Edits to a helical minibinder against SecB

A phenylalanine on a strand near the N terminus of SecB, the bacterial protein-export chaperone, was the landmark of the site studied here. From it the site ran along a helical surface bearing leucines, tyrosines and a proline, then on to charged residues and a loop. All structures and effects on binding were computed, not measured, and may be mistaken.

Target sequence: MSEQAQQPQGQFALQRIYVKDLSFEAPNAPKVFLAEWKPEVSVDLSTQASKLEDGKNYEVVLAVTVTVKNADQVAFIAEVKQAGIFLVDGVPEAQVGQLLGAYCPNLLFPYARETVSDVVSRGSFPQMLLAPVNFDAVFAESLRQRQASQQAAAAPAETLQ

Starting binder sequence: HLSKRERLRRMMESFLQQMEEDYEEMLERIAERAANGDENNREEARLALEEIEEQFEEQEEAFRRFFEELLRAAS

Structure prediction before any mutation:
């Protein structure tokens, strides 16, 4: 007797990596170049995951905003939305959250870092390398906060910082 | 016919291979930028390469553990 078609298995595939959004501005150029370079760096990160119409693929977006001030002036603002499309089929729901909220953003981060470094260099500013981020720790902390605040309405697809 | 476990294992290897190929493309872009930049850009690119290689090794190991978890849950 031949085996019938089996049930869907846990599947995970990387379909595409792309820059969804990119912006750069230097609102105080050229004057900012005249001051001694002693920058203050601020980095904001957020993630979002959206299920696509086929019910199996997700778009994961890692949004990185880098604001650098020099001598109390904004030197530049760089914004990158680094995205990827991931096939997530037959994966137990208990594991989908960590996959989309930690593993996928962690995979996307080096690409976002490279894009930030490239655009900052094109603005004629000293090269900037984003420090590594532990997305597993960010996700785990988000879960602890959610458990402590059980009355808060948390959207299942919410991004974690 | 491949077993359920063997199909999942092949998908894991395909995913990890794609990760490695995409990672190598990014390394090439970093190297190109370093070759075209000044000395500060070269030093920072060298530091970035060291951090990215370490990060990739950690990511690959993390994904292997995730896939092994899926294999156990599927059995």
């Amino acid at each position: 007797m031949s085996e019938q078609a089996q049930q869907p298995q846990g599947q995970f595939a990387l379909q595409r990596i792309y820059v969804k959004d990119l912006s750069f501005e230097a609102p105080n150029a050229p004057k900012v170049f005249l001051a001694e370079w002693k920058p203050e760096v601020s980095v904001d990160l957020s993630t979002q995951a959206s299920k696509l119409e086929d019910g199996k693929n997700y778009e994961v977006v890692l949004a990185v905003t880098v604001t650098v001030k020099n001598a109390d002036q904004v030197a530049f603002i760089a914004e990158v939305k680094q995205a990827g499309i991931f096939l997530v089929d037959g994966v137990p729901e208990a594991q989908v959250g960590q996959l989309l909220g930690a593993y996928c953003p962690n995979l996307l981060f080096p690409y976002a870092r490279e894009t930030v470094s490239d655009v900052v260099s094109r603005g004629s500013f000293p090269q900037m390398l984003l420090a590594p981020v532990n997305f597993d720790a960010v996700f785990a902390e988000s879960l602890r906060q959610r458990q402590a605040s059980q009355q808060a309405a948390a959207a299942p697809a919410e991004t974690l910082q | 016919h491949l077993s359920k476990r063997e199909r999942l294992r092949r998908m894991m290897e395909s995913f990890l291979q794609q990760m490695e190929e995409d990672y190598e493309e990014m390394l090439e872009r970093i190297a190109e930028r370093a070759a075209n930049g000044d000395e500060n850009n070269r030093e920072e690119a060298r530091l970035a390469l060291e951090e990215i290689e370490e990060q990739f090794e950690e990511q690959e190991e993390a994904f292997r553990r995730f896939f092994e978890e899926l294999l156990r849950a599927a059995s």

The 75-residue binder laid two helices against the site, from the landmark F12 of the target, past its Y103, L107 and P110, to its R113, E114 and the loop holding Q127 and L129. Every edit below refers to a binder residue. Each candidate was made from the working design, meaning the best so far, and was compared with it.

1. E44H replaced a glutamate in the second helix that rested against target Q127. The edit was predicted to strengthen binding, and the candidate became the working design. H44 still touched Q127, but also packed against target L129 and formed a hydrogen bond to the backbone of target M128. The imidazole ring probably suited this loop because it offers both a flat packing surface and a hydrogen-bond donor. Elsewhere, binder L70 met target P92, while binder K4 and L8 no longer packed against target Q9 and G10.

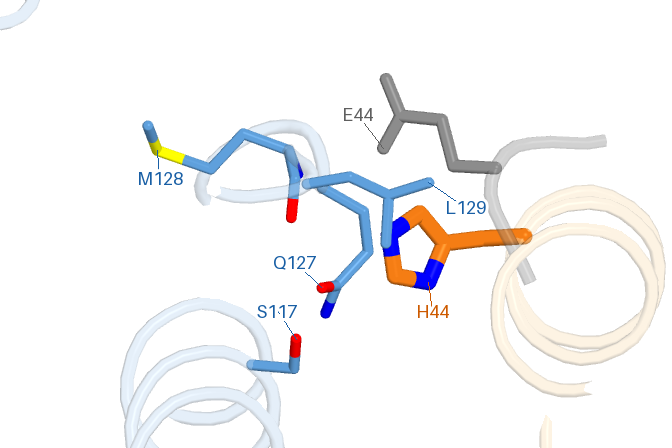
E44H is shown with target S117, Q127, M128 and L129; in all close-ups the old side chain is gray, the new one orange and the target's residues blue. In every panel, a dashed line is a polar contact in that particular model; the text goes by what most predictions agree on, which may be fewer bonds.

2. E51L put a leucine in place of a second-helix glutamate that formed a salt bridge with target R113. Predicted binding was essentially unchanged, and E51 was retained. The leucine packed against R113 and L129 of the target, and binder N41 gained a hydrogen bond to target Q127. An arginine has a hydrocarbon stem as well as a charged tip, so the new nonpolar contact may have roughly repaid the lost ion pair.

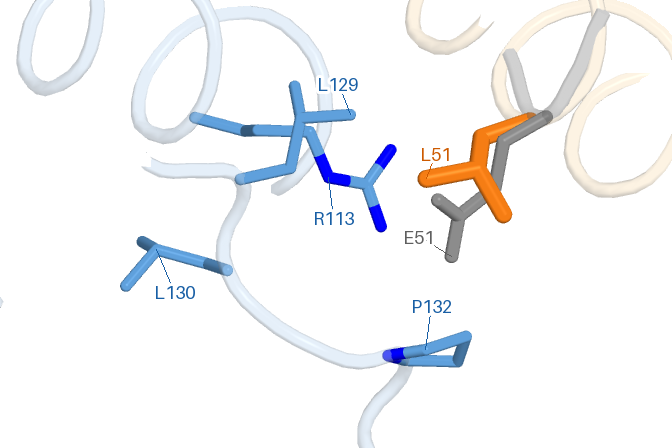
E51L is shown with target R113, L129, L130 and P132.

3. R33H+F66K changed both helices. R33 had formed a salt bridge with target E114, and F66 had lain against target Q95, L99 and Y103. The pair was predicted to weaken binding greatly and was discarded. The candidate could not be placed reliably on the target, so its contacts were unknown. A mostly neutral histidine would be a poor substitute in an ion pair, and lysine would bring charge to a largely nonpolar patch, but this candidate could not separate the two effects.

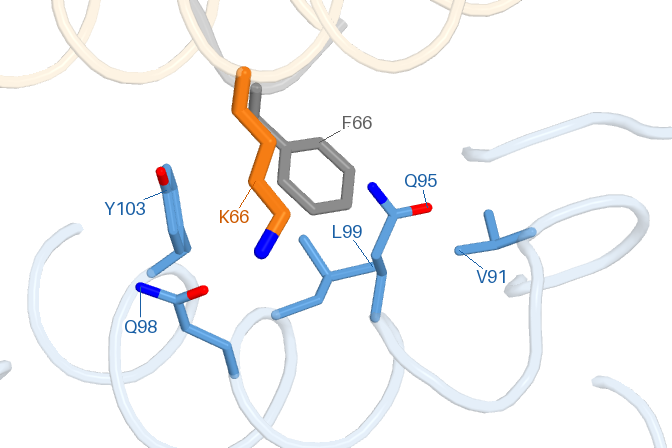
F66K is shown with target V91, Q95, Q98, L99 and Y103, with the variant laid onto the earlier design's pose.

4. I30L exchanged one aliphatic isomer for another at a first-helix position that touched target E114. Binding was predicted to weaken, so the isoleucine stayed. L30 also touched E114, and binder R7 picked up a contact with target Q9. These contacts did not explain the decline.

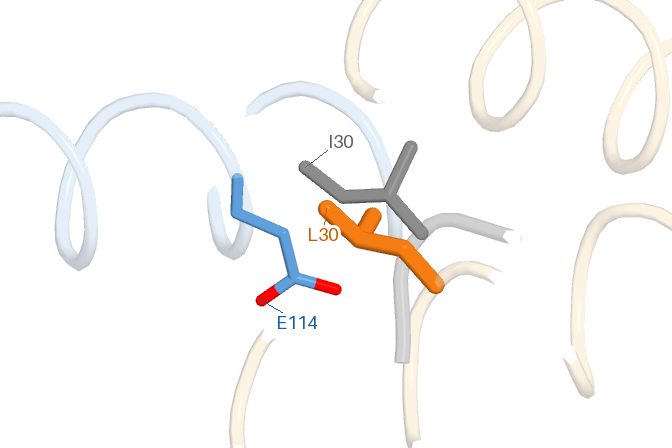
I30L is shown with target E114.

5. F15M substituted methionine for the first-helix phenylalanine that covered F12, A13 and L14 of the target strand. A large loss of binding was predicted, and the edit was dropped. No dependable model of the complex emerged. Since methionine is also hydrophobic, the result suggested that this position needed the shape and rigidity of the phenyl ring in addition to its nonpolar character.

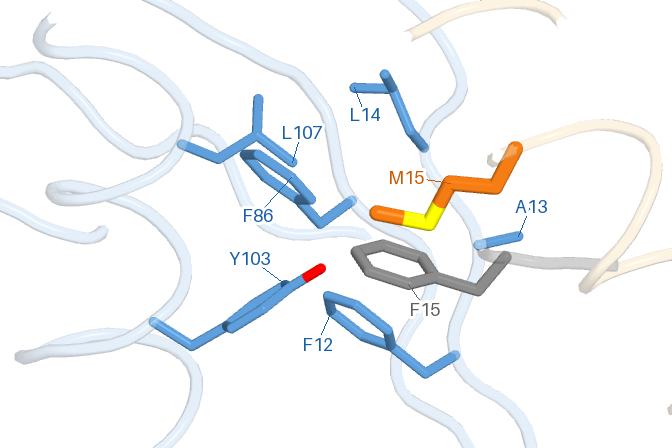
F15M is shown with target F12, A13, L14, F86, Y103 and L107.

6. F66Q placed an amide where the second-helix phenylalanine met target Q95, L99 and Y103. This single edit was predicted to weaken binding sharply, and F66 was kept. The binder's position on the target again became uncertain. Glutamine probably could not cover the leucine and tyrosine as the ring had. Loss of that ring might also have been enough to account for candidate 3, although lysine was never tried alone.

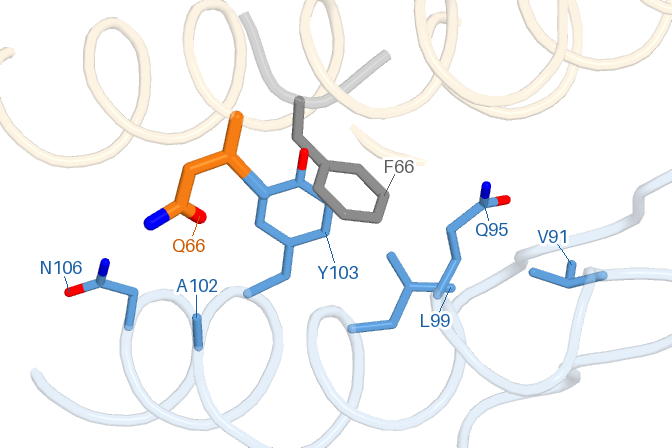
F66Q is shown with target V91, Q95, L99, A102, Y103 and N106.

7. L8E+L70N replaced a leucine near each end of the binder with a polar residue. L8 by then had no consistent contact with the target, whereas L70 rested on target P92. Together the edits were predicted to weaken binding severely, and neither was carried forward. The modelled arrangement was too uncertain to yield contacts. Removing nonpolar cover from the proline was one plausible cause, but either leucine might also have helped hold the binder's helices together.

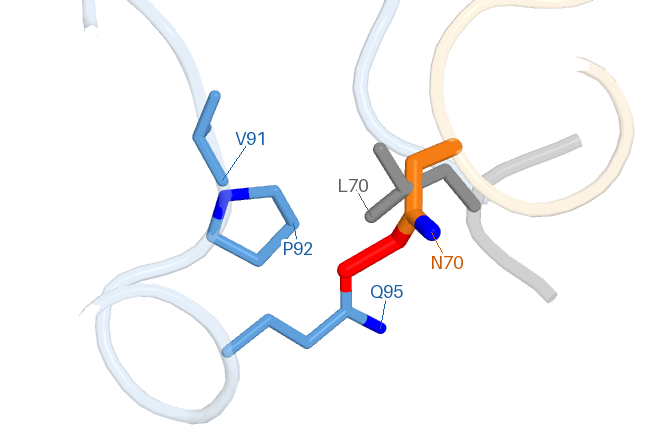
L70N is shown with target V91, P92 and Q95.

8. F67Y added a hydroxyl to the second-helix ring that packed against target F12. The candidate was predicted to bind more weakly and was set aside. Its placement on the target was unreliable, so the reason could only be inferred: the hydroxyl may have crowded its neighbors or lacked a hydrogen-bond partner in these nonpolar surroundings.

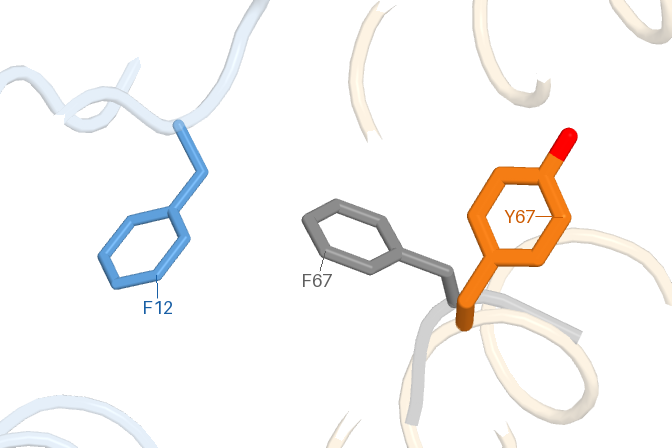
F67Y is shown with target F12.

9. L47N converted a second-helix leucine that only grazed target L129 into an asparagine. Weaker binding was predicted, and the working design kept its leucine. N47 made no lasting contact with the target, and binder D22 lost its packing against target I17. The leucine's marginal contact may have been useful, or asparagine, which is poorly suited to the middle of a helix, may have unsettled the binder itself.

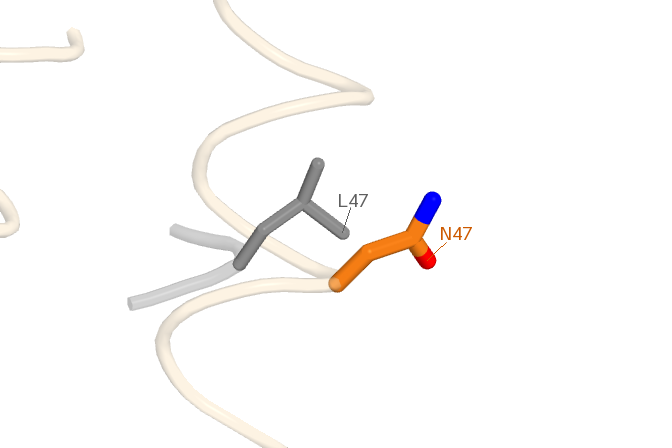
L47N is shown, with no target residue close enough to be drawn.

10. M11I+R33L altered two distant points on the first helix. M11 had stretched over target G10, Q11 and F12, and R33 had paired with target E114. The combination was predicted to weaken binding markedly and was not adopted. No trustworthy bound structure was obtained. The shorter, branched isoleucine may have fitted the strand poorly, and leucine could not form the salt bridge. Both candidates lacking R33 thus fared badly, but each carried another edit, which left the arginine's own contribution unresolved.

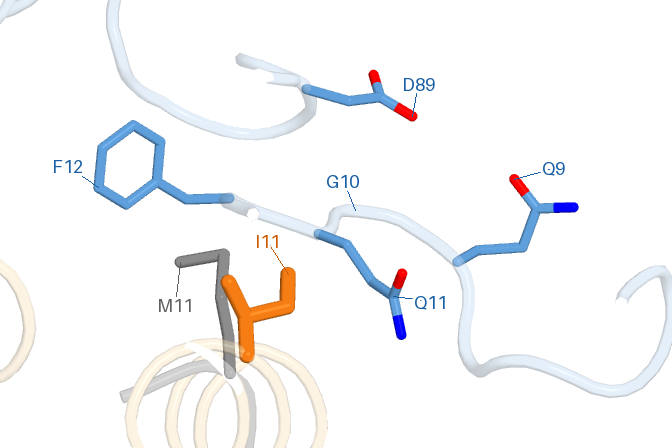
M11I is shown with target Q9, G10, Q11, F12 and D89, with the variant laid onto the earlier design's pose.

11. F15Y+A62D added a hydroxyl to the ring lying on target F12, A13 and L14, and introduced an acid at a second-helix alanine that lightly brushed target Y103. Predicted binding fell steeply, and both edits were discarded. The way this candidate sat on the target could not be established. Each edit brought extra bulk and polarity to the nonpolar part of the site, and either could have been responsible. The outcome was consistent with the close fit at position 15 suggested by candidate 5.

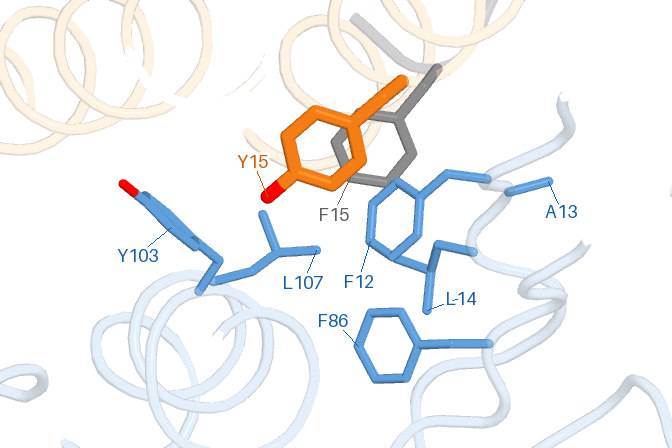
F15Y is shown with target F12, A13, L14, F86, Y103 and L107.

12. M26R introduced a positive charge at a first-helix position that packed against target P110, Y111 and E114. The edit was predicted to leave binding about the same, so the working design did not change. R26 stayed against P110 and Y111 and formed a salt bridge with E114. Binder Q18 gained a hydrogen bond to the backbone of target L14, and binder R7 touched target Q9. However, binder F15 lost contact with L14, and binder D22 lost both its packing on target I17 and its backbone hydrogen bond with Y111. Gains and losses along the helix appeared to cancel.

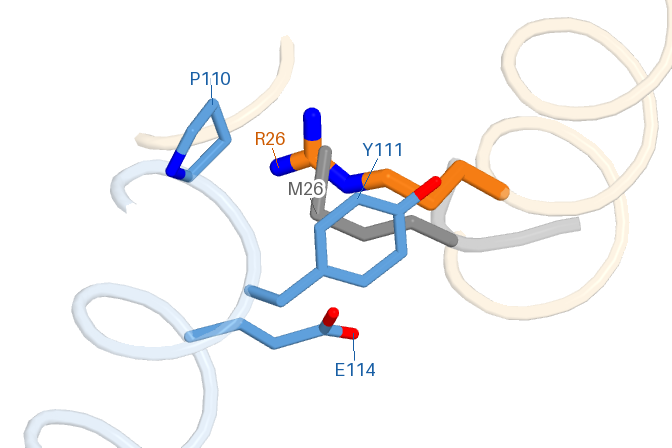
M26R is shown with target P110, Y111 and E114.

13. M26H+A48L combined a different replacement for the methionine on target P110, Y111 and E114 with enlargement of a second-helix alanine that scarcely reached target L129. The pair was predicted to strengthen binding, and both edits entered the working design. H26 preserved the methionine's packing and added a hydrogen bond to E114. L48 packed against target R113, E114 and L129, while binder H44 gained contact with target S117 and a hydrogen bond to target Q127. The leucine probably filled space that alanine had left open, and the histidine offered the glutamate a polar partner, but their separate contributions were not tested.

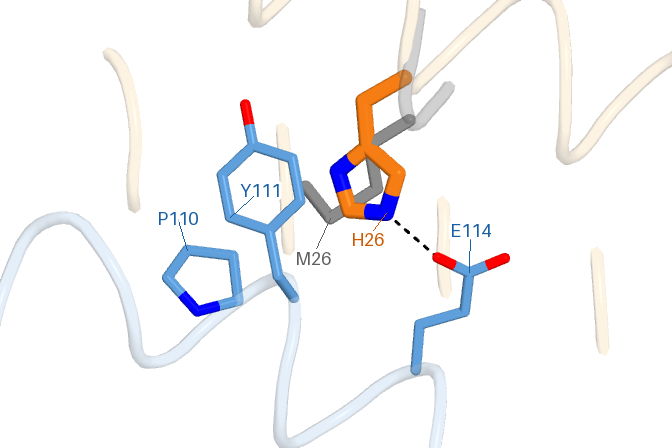
M26H is shown with target P110, Y111 and E114.

14. Q55D+Q59N shortened two glutamines a turn apart on the second helix. Q55 had touched target P110 and hydrogen-bonded to target R113. Q59 had packed against target N106 and hydrogen-bonded to its backbone. Stronger binding was predicted, and this candidate became the working design. D55 remained against P110 and now formed a salt bridge with R113. N59 kept the contacts with N106 and added hydrogen bonds to its side chain and to the backbone of target L107. Binder Q18 also packed against target L14. Shorter side chains may have held their polar groups more firmly in place, although neither edit could be credited alone.

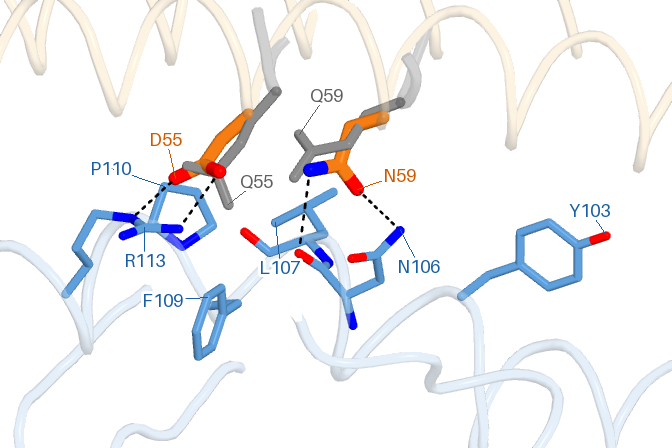
Q55D+Q59N is shown with target Y103, N106, L107, F109, P110 and R113.

15. S14N changed a first-helix serine that had no consistent contact with the target. It was predicted to strengthen binding and was carried forward. The asparagine made no regular contact either, so the interface offered no explanation for the gain.

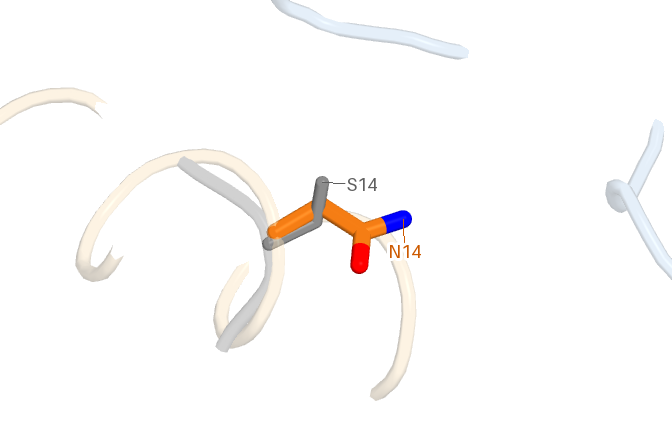
S14N is shown, with no target residue close enough to be drawn.

16. F63M replaced the second-helix phenylalanine that sat among target F12, Y103 and L107. Binding was predicted to strengthen, and the methionine was kept. M63 touched the same target residues, and binder N59 now packed against L107 as well. A flexible, unbranched chain may have fitted between the target's rings more easily and let the helix settle. The same exchange had been strongly disfavored at position 15, so its predicted effect depended on the local surroundings.

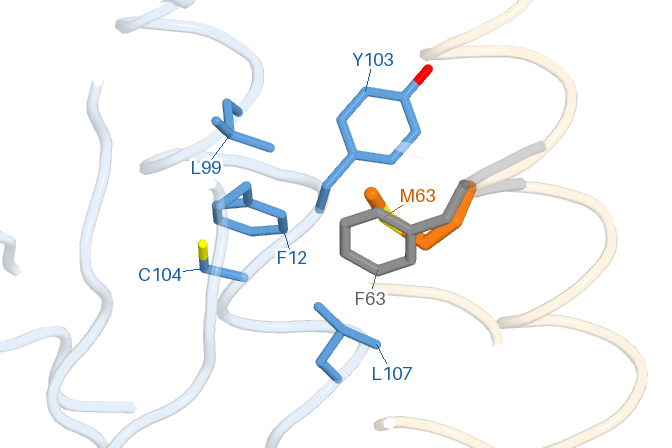
F63M is shown with target F12, L99, Y103, C104 and L107.

Candidate 16 was the best design overall and carried S14N+M26H+E44H+A48L+Q55D+Q59N+F63M. It was predicted to bind far more strongly than the starting design, and its interface was modelled with confidence.

Final binder sequence: HLSKRERLRRMMENFLQQMEEDYEEHLERIAERAANGDENNREHARLLLEEIEEDFEENEEAMRRFFEELLRAAS

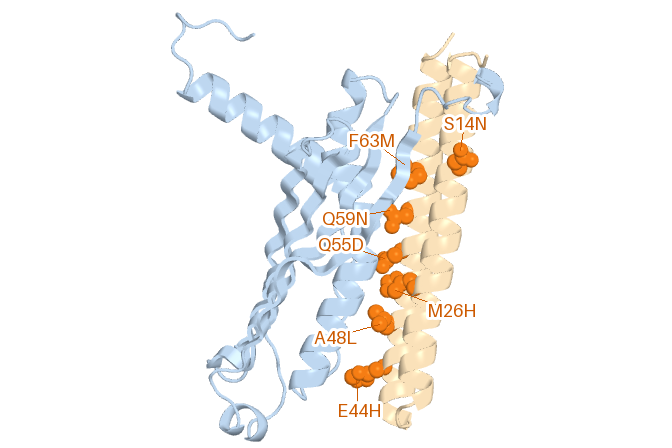
The whole final complex is shown with the target in pale blue, the binder in pale orange and the side chains that differ from the start as orange spheres.

Taken together, the predictions favored closely fitted nonpolar side chains over F12, L99, Y103 and L107 of the target. On the binder, this meant phenylalanine at 15, 66 and 67 and methionine at 63, with M11, M19, A62 and L70 completing the patch in the final model. Methionine at 15, glutamine at 66 and tyrosine at 67 were each disfavored alone, and every paired edit that added polarity to this patch was also predicted to weaken binding.

Along the rest of the site, the predictions favored polar partners supported by aliphatic packing. In the final model, binder N59 hydrogen-bonded to target N106, binder D55 and E51 paired with target R113, and binder H26 and R33 engaged target E114, with R33 also reaching target D118. Histidine was preferred at binder position 44, beside target S121 and Q127, and leucines occupied positions 47 and 48 next to the target loop. Leucine at 30 and asparagine at 47 were best avoided, whereas asparagine at 14 was favored for no evident reason. A salt bridge was not decisive in itself, since neither removing one at 51 nor adding one at 26 appreciably changed predicted binding.